Q: The target is a DUF6176 family protein from Actinomycetes: MRVELTRFRVQAGKQEEVAEWMEFLRSHMEAVQETLEPEQMYVETIFSETLDGIDYLYWYSVRGEGGTDLYESSHWLDAKHIEFWKSCIDPAFTPVDLTAQVTMMPARVIDSMHPLPQKQSPGSLPERKH

The starting antibody Fv, numbered sequentially along each chain, is: VH: DVQLQESGPSLVKPSQTLSLTCSVTGDSIEDGEFSWIRKFPGNRLEYMGYVDDDGDTHYNPSLKSRISITRDTSKNQYYLDLNSVTTEDTATYYCANLSEFYWGQGTLVTVSA VL: DIVLTQSPATLSVTPGNSVSLSCRASQSIFYYLHWYQQKSHESPRLLIKYAMILESGIPSRFRGRGRGTRFRLSINSVETEDFGMYFCQQYYKLPFTFGGGTKLEIK

Modelled complex:
Amino acid sequence: MRVELTRFRVQAGKQEEVAEWMEFLRSHMEAVQETLEPEQMYVETIFSETLDGIDYLYWYSVRGEGGTDLYESSHWLDAKHIEFWKSCIDPAFTPVDLTAQVTMMPARVIDSMHPLPQKQSPGSLPERKH
Amino acid sequence: DVQLQESGPSLVKPSQTLSLTCSVTGDSIEDGEFSWIRKFPGNRLEYMGYVDDDGDTHYNPSLKSRISITRDTSKNQYYLDLNSVTTEDTATYYCANLSEFYWGQGTLVTVSA
Amino acid sequence: DIVLTQSPATLSVTPGNSVSLSCRASQSIFYYLHWYQQKSHESPRLLIKYAMILESGIPSRFRGRGRGTRFRLSINSVETEDFGMYFCQQYYKLPFTFGGGTKLEIK
Repeated sequence: MRVELTRFRVQAGKQEEVAEWMEFLRSHMEAVQETLEPEQMYVETIFSETLDGIDYLYWYSVRGEGGTDLYESSHWLDAKHIEFWKSCIDPAFTPVDLTAQVTMMPARVIDSMHPLPQKQSPGSLPERKH
Repeated sequence: DVQLQESGPSLVKPSQTLSLTCSVTGDSIEDGEFSWIRKFPGNRLEYMGYVDDDGDTHYNPSLKSRISITRDTSKNQYYLDLNSVTTEDTATYYCANLSEFYWGQGTLVTVSA
Repeated sequence: DIVLTQSPATLSVTPGNSVSLSCRASQSIFYYLHWYQQKSHESPRLLIKYAMILESGIPSRFRGRGRGTRFRLSINSVETEDFGMYFCQQYYKLPFTFGGGTKLEIK
């Protein structure tokens, strides 16, 4: 399990575009969830902050290590996500990778963080009844 | 249409300084980041460093203090100096703008006694 | 330094078949990965930028995917002009680094 936090700077004047970006992600959550599986991404959360008049976005992630590609998800969402990224993230600011010190979670949460079962066909997951 | 062209000696002796010139046309070197990259025998690519639009430089730590990248804005050229070369510096050297994806044709430099 | 590990080192394919090349980063680089093709005695040619964006003039049989640490370049129905070397390059942090390459050759 790998826990990461990275700070990016938002380009000046892009507050509305960032809001559109975040709404795009919220409104397409099923497609977002499909993009998480190839990376074994258990949690991905984006935080925002305005500090001294400058906007920042923070990418927090919890993911598994190793593994193999399970399948390729729909990629129209990734293309749109990259479009927003290029529009909003300041390329002149080197992203800051913060050091994780300690991660605390209940054992039942840790126990749920395992690779998904082997798939018989690309792009499908086992369905759960109930 | 941006063009980058490397020029300089094709043979350098060990312990000497390898000096190359990149001539840029169709763009100003004050408008971007201009890099040197080399490809070793065996197809390994190594980023060496750049000079940016403000004239500030970055160098790959693997080259330590051996490398210097400078520019002459009046000639629209930038330069590579690699000091104290050994036969392991034999490579094809490219100038490039990695953010705009322009590459020169490359020039082979052989370091040999 | 961020290490990019490409696999396989060599890929033999009959024209008309499809292939997929892998690039793995030693840490998350988000979408900051480019794919280049290089044929003998030529400069690197950009194929894919920002992991997924097809460069203008590149055939649509080339496709990039991935983010974070796992990236793939797919070539659907390989053509004879596609044989050569393929490199991934990260543009996330200095020093920029390249993968060791995958040689695509005729079977």

A: Every structure and binding effect here is computed, not measured.

Q: Tell me what mutating light-chain phenylalanine 30 to glycine and methionine 52 to isoleucine does to affinity.

A: It sharply lowers predicted affinity against the starting design, our reference. Phe30, in CDR-L1, packs against the target's Thr6, Phe8, Trp59 and Trp85; glycine makes no steady contact. Ile52, in CDR-L2, keeps methionine's contacts with target Asp78 and Ile82, so the missing ring is the likelier cause.

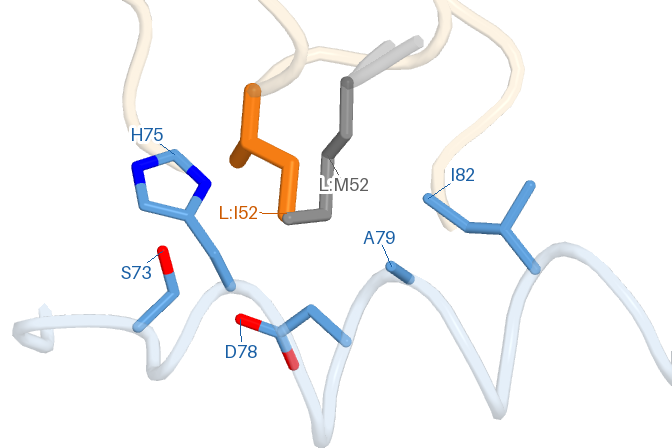
Light-chain methionine 52 to isoleucine near target Asp78 and Ile82, with the old side chain gray, the new orange and target residues blue. Only one of the repeated predictions is pictured each time, with dashes for its possible hydrogen bonds; only those that persist from model to model count as bonds in the text.

Q: Does light-chain phenylalanine 30 to serine, with isoleucine 53 to methionine, lose or gain affinity?

A: It loses heavily in the prediction, and no reliable pose emerges. Small, polar serine probably cannot fill Phe30's aromatic patch, though the mutation also replaces Ile53, which rests on target Ile82.

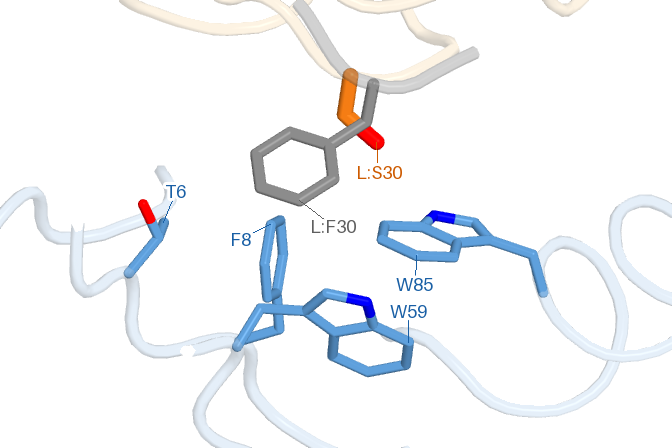
Light-chain phenylalanine 30 to serine, with target Thr6, Phe8, Trp59 and Trp85.

Q: Do light-chain serine 28 to alanine and tyrosine 92 to phenylalanine give the target a stronger partner?

A: No, a roughly equivalent one is predicted. Either residue at 28 only grazes target Glu4 and Arg63. In CDR-L3, Phe92 loses tyrosine's hydrogen bond to target Asp97 but still packs on Phe8 and Pro95, suggesting the ring matters more than the hydroxyl. The reference stays.

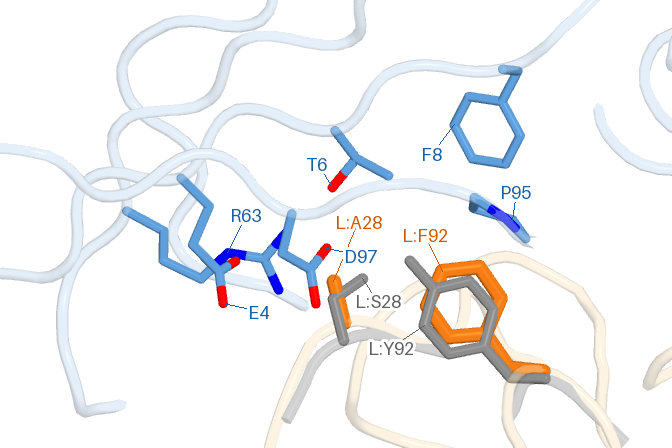
Light-chain serine 28 to alanine and tyrosine 92 to phenylalanine, with target Glu4, Phe8, Arg63, Pro95 and Asp97.

Q: If built, would light-chain tyrosine 31 to threonine, with methionine 52 to asparagine, beat the reference?

A: Probably not; it is predicted to fall far short, without a dependable pose. Tyr31 hydrogen-bonds to target Asp78 and lies against helical His81, Ile82 and Trp85. Threonine is shorter and asparagine more polar than the residues they replace, so both may weaken packing around that Ile82.

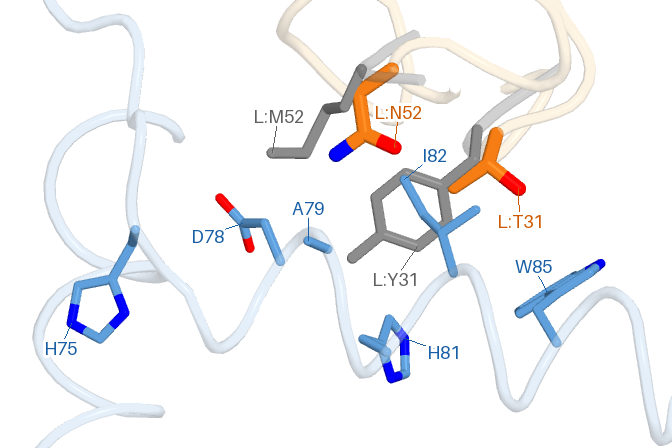
Light-chain tyrosine 31 to threonine and methionine 52 to asparagine, with target Asp78, His81, Ile82 and Trp85.

Q: Should I prioritize light-chain tyrosine 31 to methionine with tyrosine 92 to aspartate?

A: No; predicted binding falls steeply and the pose is uncertain. Both packing rings disappear, and Asp92 would put negative charge near the target's Asp97, a possible additional cost.

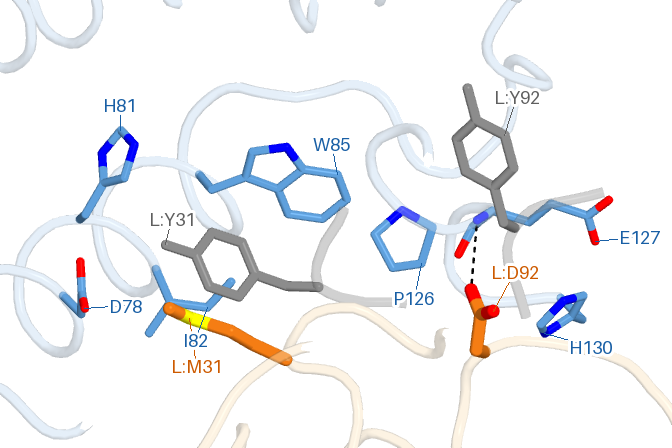
Light-chain tyrosine 31 to methionine and tyrosine 92 to aspartate, with target residues including His81, Ile82 and Trp85.

Q: What do light-chain methionine 52 to leucine and tyrosine 92 to valine do to affinity?

A: They lower it greatly in the model. Val92 only brushes target Pro95, losing Phe8 and Asp97. Leu52 keeps target Asp78, but it and neighboring Ile53 both lose Ile82. Either site could be responsible.

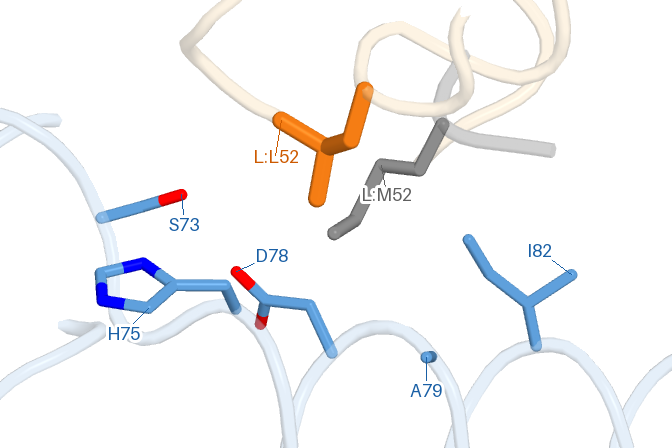
Light-chain methionine 52 to leucine, with target Asp78, Ala79 and Ile82.

Q: Does light-chain phenylalanine 30 to alanine, with isoleucine 53 to valine, lose or gain?

A: It loses much of its predicted affinity and has no convincing pose. Valine trims the side chain facing target Ile82, while alanine removes a whole ring. Alanine is nonpolar, which hints that position 30 needs size as well as hydrophobicity.

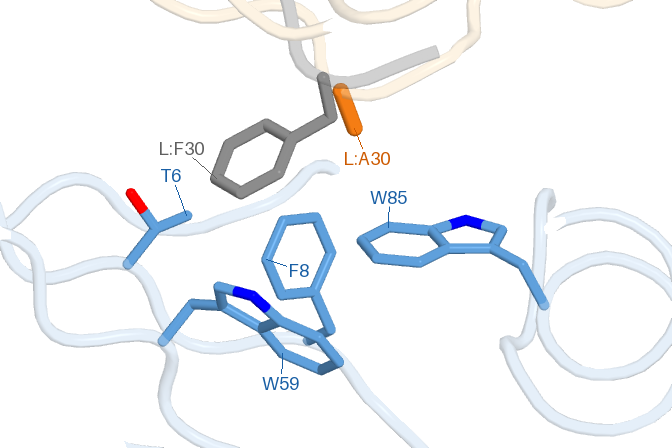
Light-chain phenylalanine 30 to alanine, with target Thr6, Phe8, Trp59 and Trp85.

Q: Does mutating light-chain tyrosines 31 and 92 both to methionine make a stronger partner?

A: No, a much weaker one is expected, with no settled pose. Even without added charge the pair fares poorly, perhaps because flexible chains cannot reproduce the rings' flat packing against target Trp85 and Phe8.

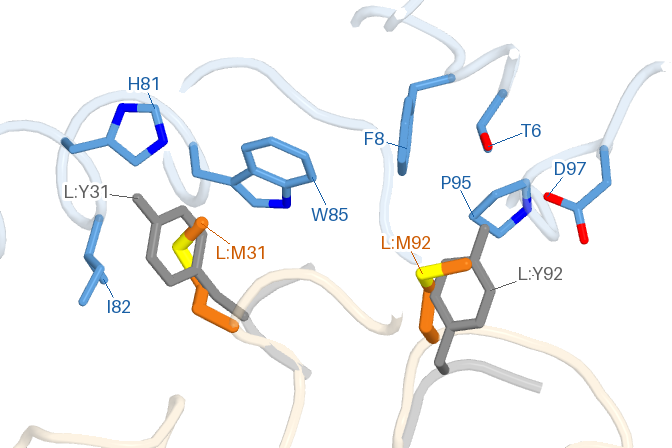
Light-chain tyrosines 31 and 92 to methionine, with target Phe8, His81, Trp85 and Pro95.

Q: Would light-chain phenylalanine 30 to asparagine, with tyrosine 31 to isoleucine, outbind the reference?

A: Probably not; it trails far behind in the prediction, which finds no trustworthy pose. Both original rings touch target Trp85, and these smaller side chains presumably leave it poorly covered.

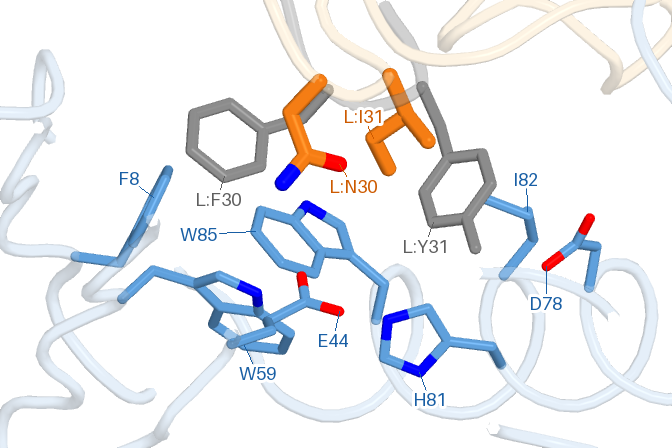
Light-chain phenylalanine 30 to asparagine and tyrosine 31 to isoleucine, with target Phe8, Trp59, Ile82 and Trp85.

Q: Should I prioritize light-chain methionine 52 to isoleucine with leucine 94 to proline?

A: Yes; predicted binding rises, and this variant becomes the reference. Ile52 keeps target Asp78 and Ile82 and adds Ala79, while Ile53 shifts from Ile82 to Ala79. Neither leucine nor proline at 94 steadily touches the target. Isoleucine may fit the helix better, or proline may stiffen CDR-L3; their effects cannot be separated.

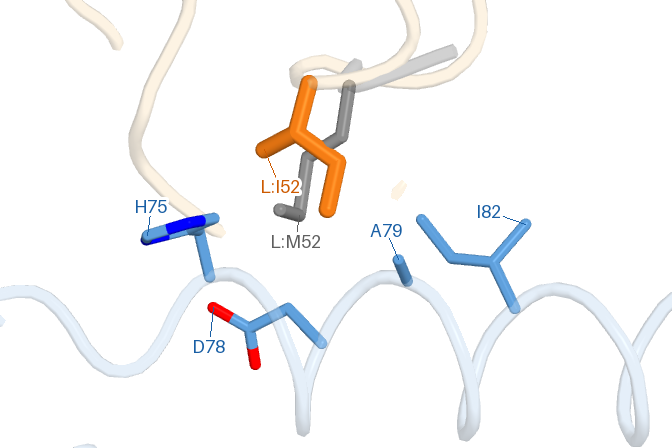
Light-chain methionine 52 to isoleucine, with target Asp78, Ala79 and Ile82.

Q: Tell me what light-chain tyrosine 91 to phenylalanine and lysine 93 to arginine do to affinity.

A: They raise predicted affinity, and both are carried into a new reference. Arg93 keeps lysine's packing on target Thr94 and salt bridge with Asp97, and adds a hydrogen bond to the Pro95 backbone, plausibly because its guanidinium offers more donors. Position 91 has no steady contact either way but could contribute indirectly. Light-chain Tyr32 also gains target Phe8, and Ile53 regains Ile82, while Ile52 loses Ala79.

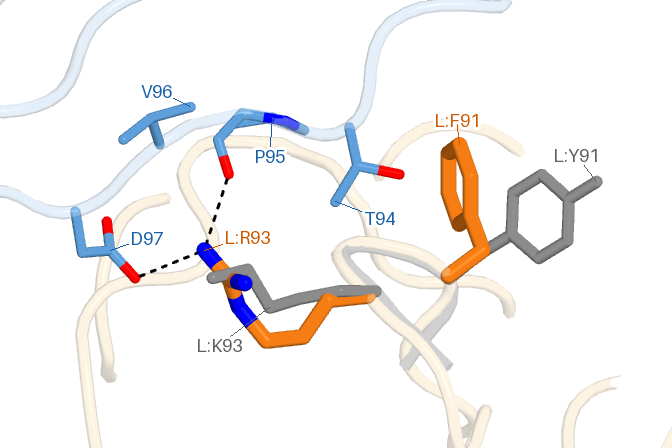
Light-chain tyrosine 91 to phenylalanine and lysine 93 to arginine, with target Thr94, Pro95 and Asp97.

Q: Does heavy-chain glutamate 33 to histidine, with histidine 58 to aspartate, lose or gain affinity?

A: Neither, to any clear degree, in the prediction. These CDR-H1 and CDR-H2 positions make no steady target contact before or after, which probably explains why their charges matter little. The reference stands.

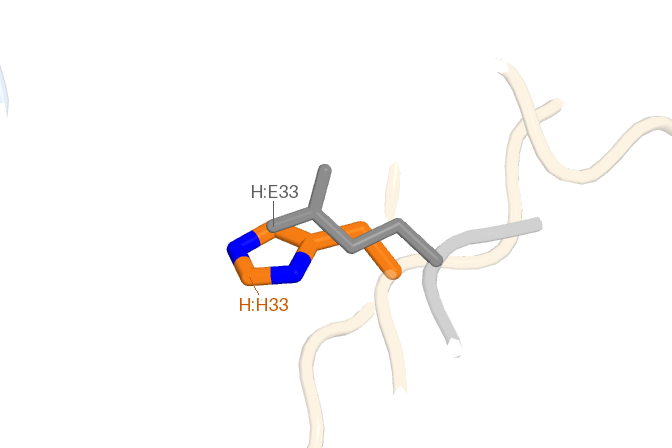
Heavy-chain glutamate 33 to histidine, with no target residue near enough to draw.

Q: Do light-chain tyrosine 32 to aspartate and arginine 93 to threonine make a stronger partner?

A: No, a far weaker one is modelled. Asp32 still hydrogen-bonds to target Trp85 but loses the ring's packing on it and Phe8. Thr93 gives up the salt bridge and backbone bond, merely skimming target Pro91 and Thr94. The pose shifts too, taking light-chain Phe30 off target Thr6 and Phe8, and Gln27 off Asp97.

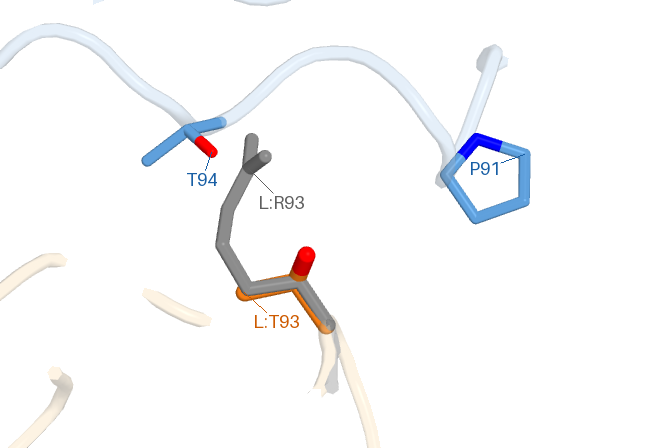
Light-chain arginine 93 to threonine near target Pro91 and Thr94, with the old binder laid onto the new pose.

Q: Would light-chain serine 28 to alanine, with phenylalanine 30 to tyrosine, beat the reference?

A: Probably not; they are predicted to be about even, so the reference holds. Tyr30 keeps phenylalanine's packing and adds a hydrogen bond to target Thr6, whose benefit may be offset by stripping water from the hydroxyl. Position 28 remains peripheral.

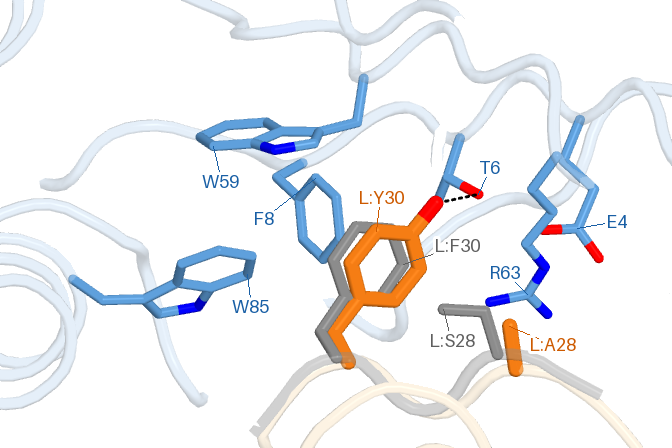
Light-chain serine 28 to alanine and phenylalanine 30 to tyrosine, with target Thr6, Phe8, Trp59 and Trp85.

Q: Should I prioritize light-chain tyrosine 31 to valine with tyrosine 92 to phenylalanine?

A: No; predicted binding falls, though less severely than in the earlier variants at 31. Val31 keeps target Ile82 and Trp85 but loses His81. Phe92 keeps Phe8 and Pro95 but loses Asp97. Since Phe92 was tolerated before, valine is the likelier cause.

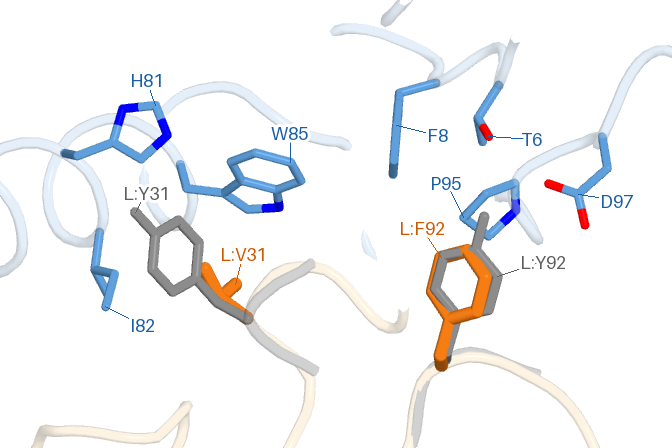
Light-chain tyrosine 31 to valine and tyrosine 92 to phenylalanine, with target Phe8, His81, Ile82, Trp85 and Asp97.

Q: What do light-chain tyrosine 31 to arginine and arginine 93 to methionine do to affinity?

A: They lower predicted affinity drastically, leaving no credible pose. Arg31 brings charge to a largely hydrophobic helix face, and Met93 cannot form a salt bridge with target Asp97. Both may contribute.

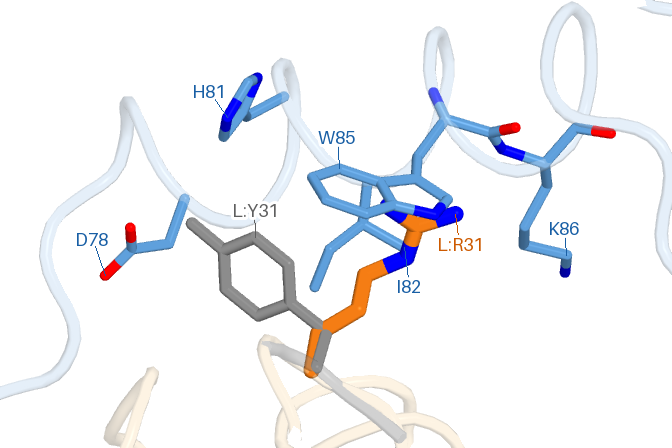
Light-chain tyrosine 31 to arginine near target Asp78, His81, Ile82 and Trp85, with the variant laid onto the earlier design's pose.

Q: Which design is best overall?

A: The reference carrying light-chain Ile52, Phe91, Arg93 and Pro94. It is predicted to bind better than the start, with moderate confidence in its interface.

Its sequence is: VH: DVQLQESGPSLVKPSQTLSLTCSVTGDSIEDGEFSWIRKFPGNRLEYMGYVDDDGDTHYNPSLKSRISITRDTSKNQYYLDLNSVTTEDTATYYCANLSEFYWGQGTLVTVSA VL: DIVLTQSPATLSVTPGNSVSLSCRASQSIFYYLHWYQQKSHESPRLLIKYAIILESGIPSRFRGRGRGTRFRLSINSVETEDFGMYFCQQFYRPPFTFGGGTKLEIK

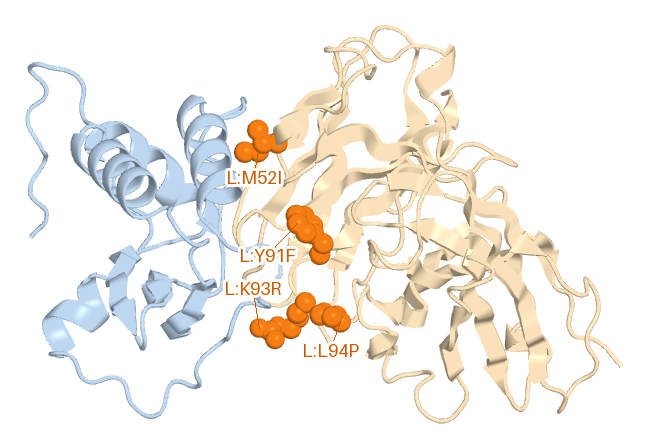
The final complex, target pale blue and binder pale orange, with side chains that differ from the start as orange spheres.

Q: What does this target want from a binder?

A: The predictions favor an aromatic light-chain surface: phenylalanine or tyrosine at 30 against target Thr6, Phe8, Trp59 and Trp85; tyrosine at 31 against His81, Ile82 and Trp85; tyrosine at 32 against Phe8 and Trp85; and a ring at 92 against Phe8 and Pro95.

Around that core, they favor light-chain isoleucines at 52 and 53 beside target Ile82, and arginine at 93 to engage target Asp97 and the Pro95 backbone. Light-chain Gln27, Tyr50 and framework Arg67 also contact target Asp97, Lys86 and Glu44 respectively, but go untested.

They argue against replacing the core rings with small, flexible or charged side chains, or removing the positive charge at 93, although paired mutations leave each individual cost uncertain.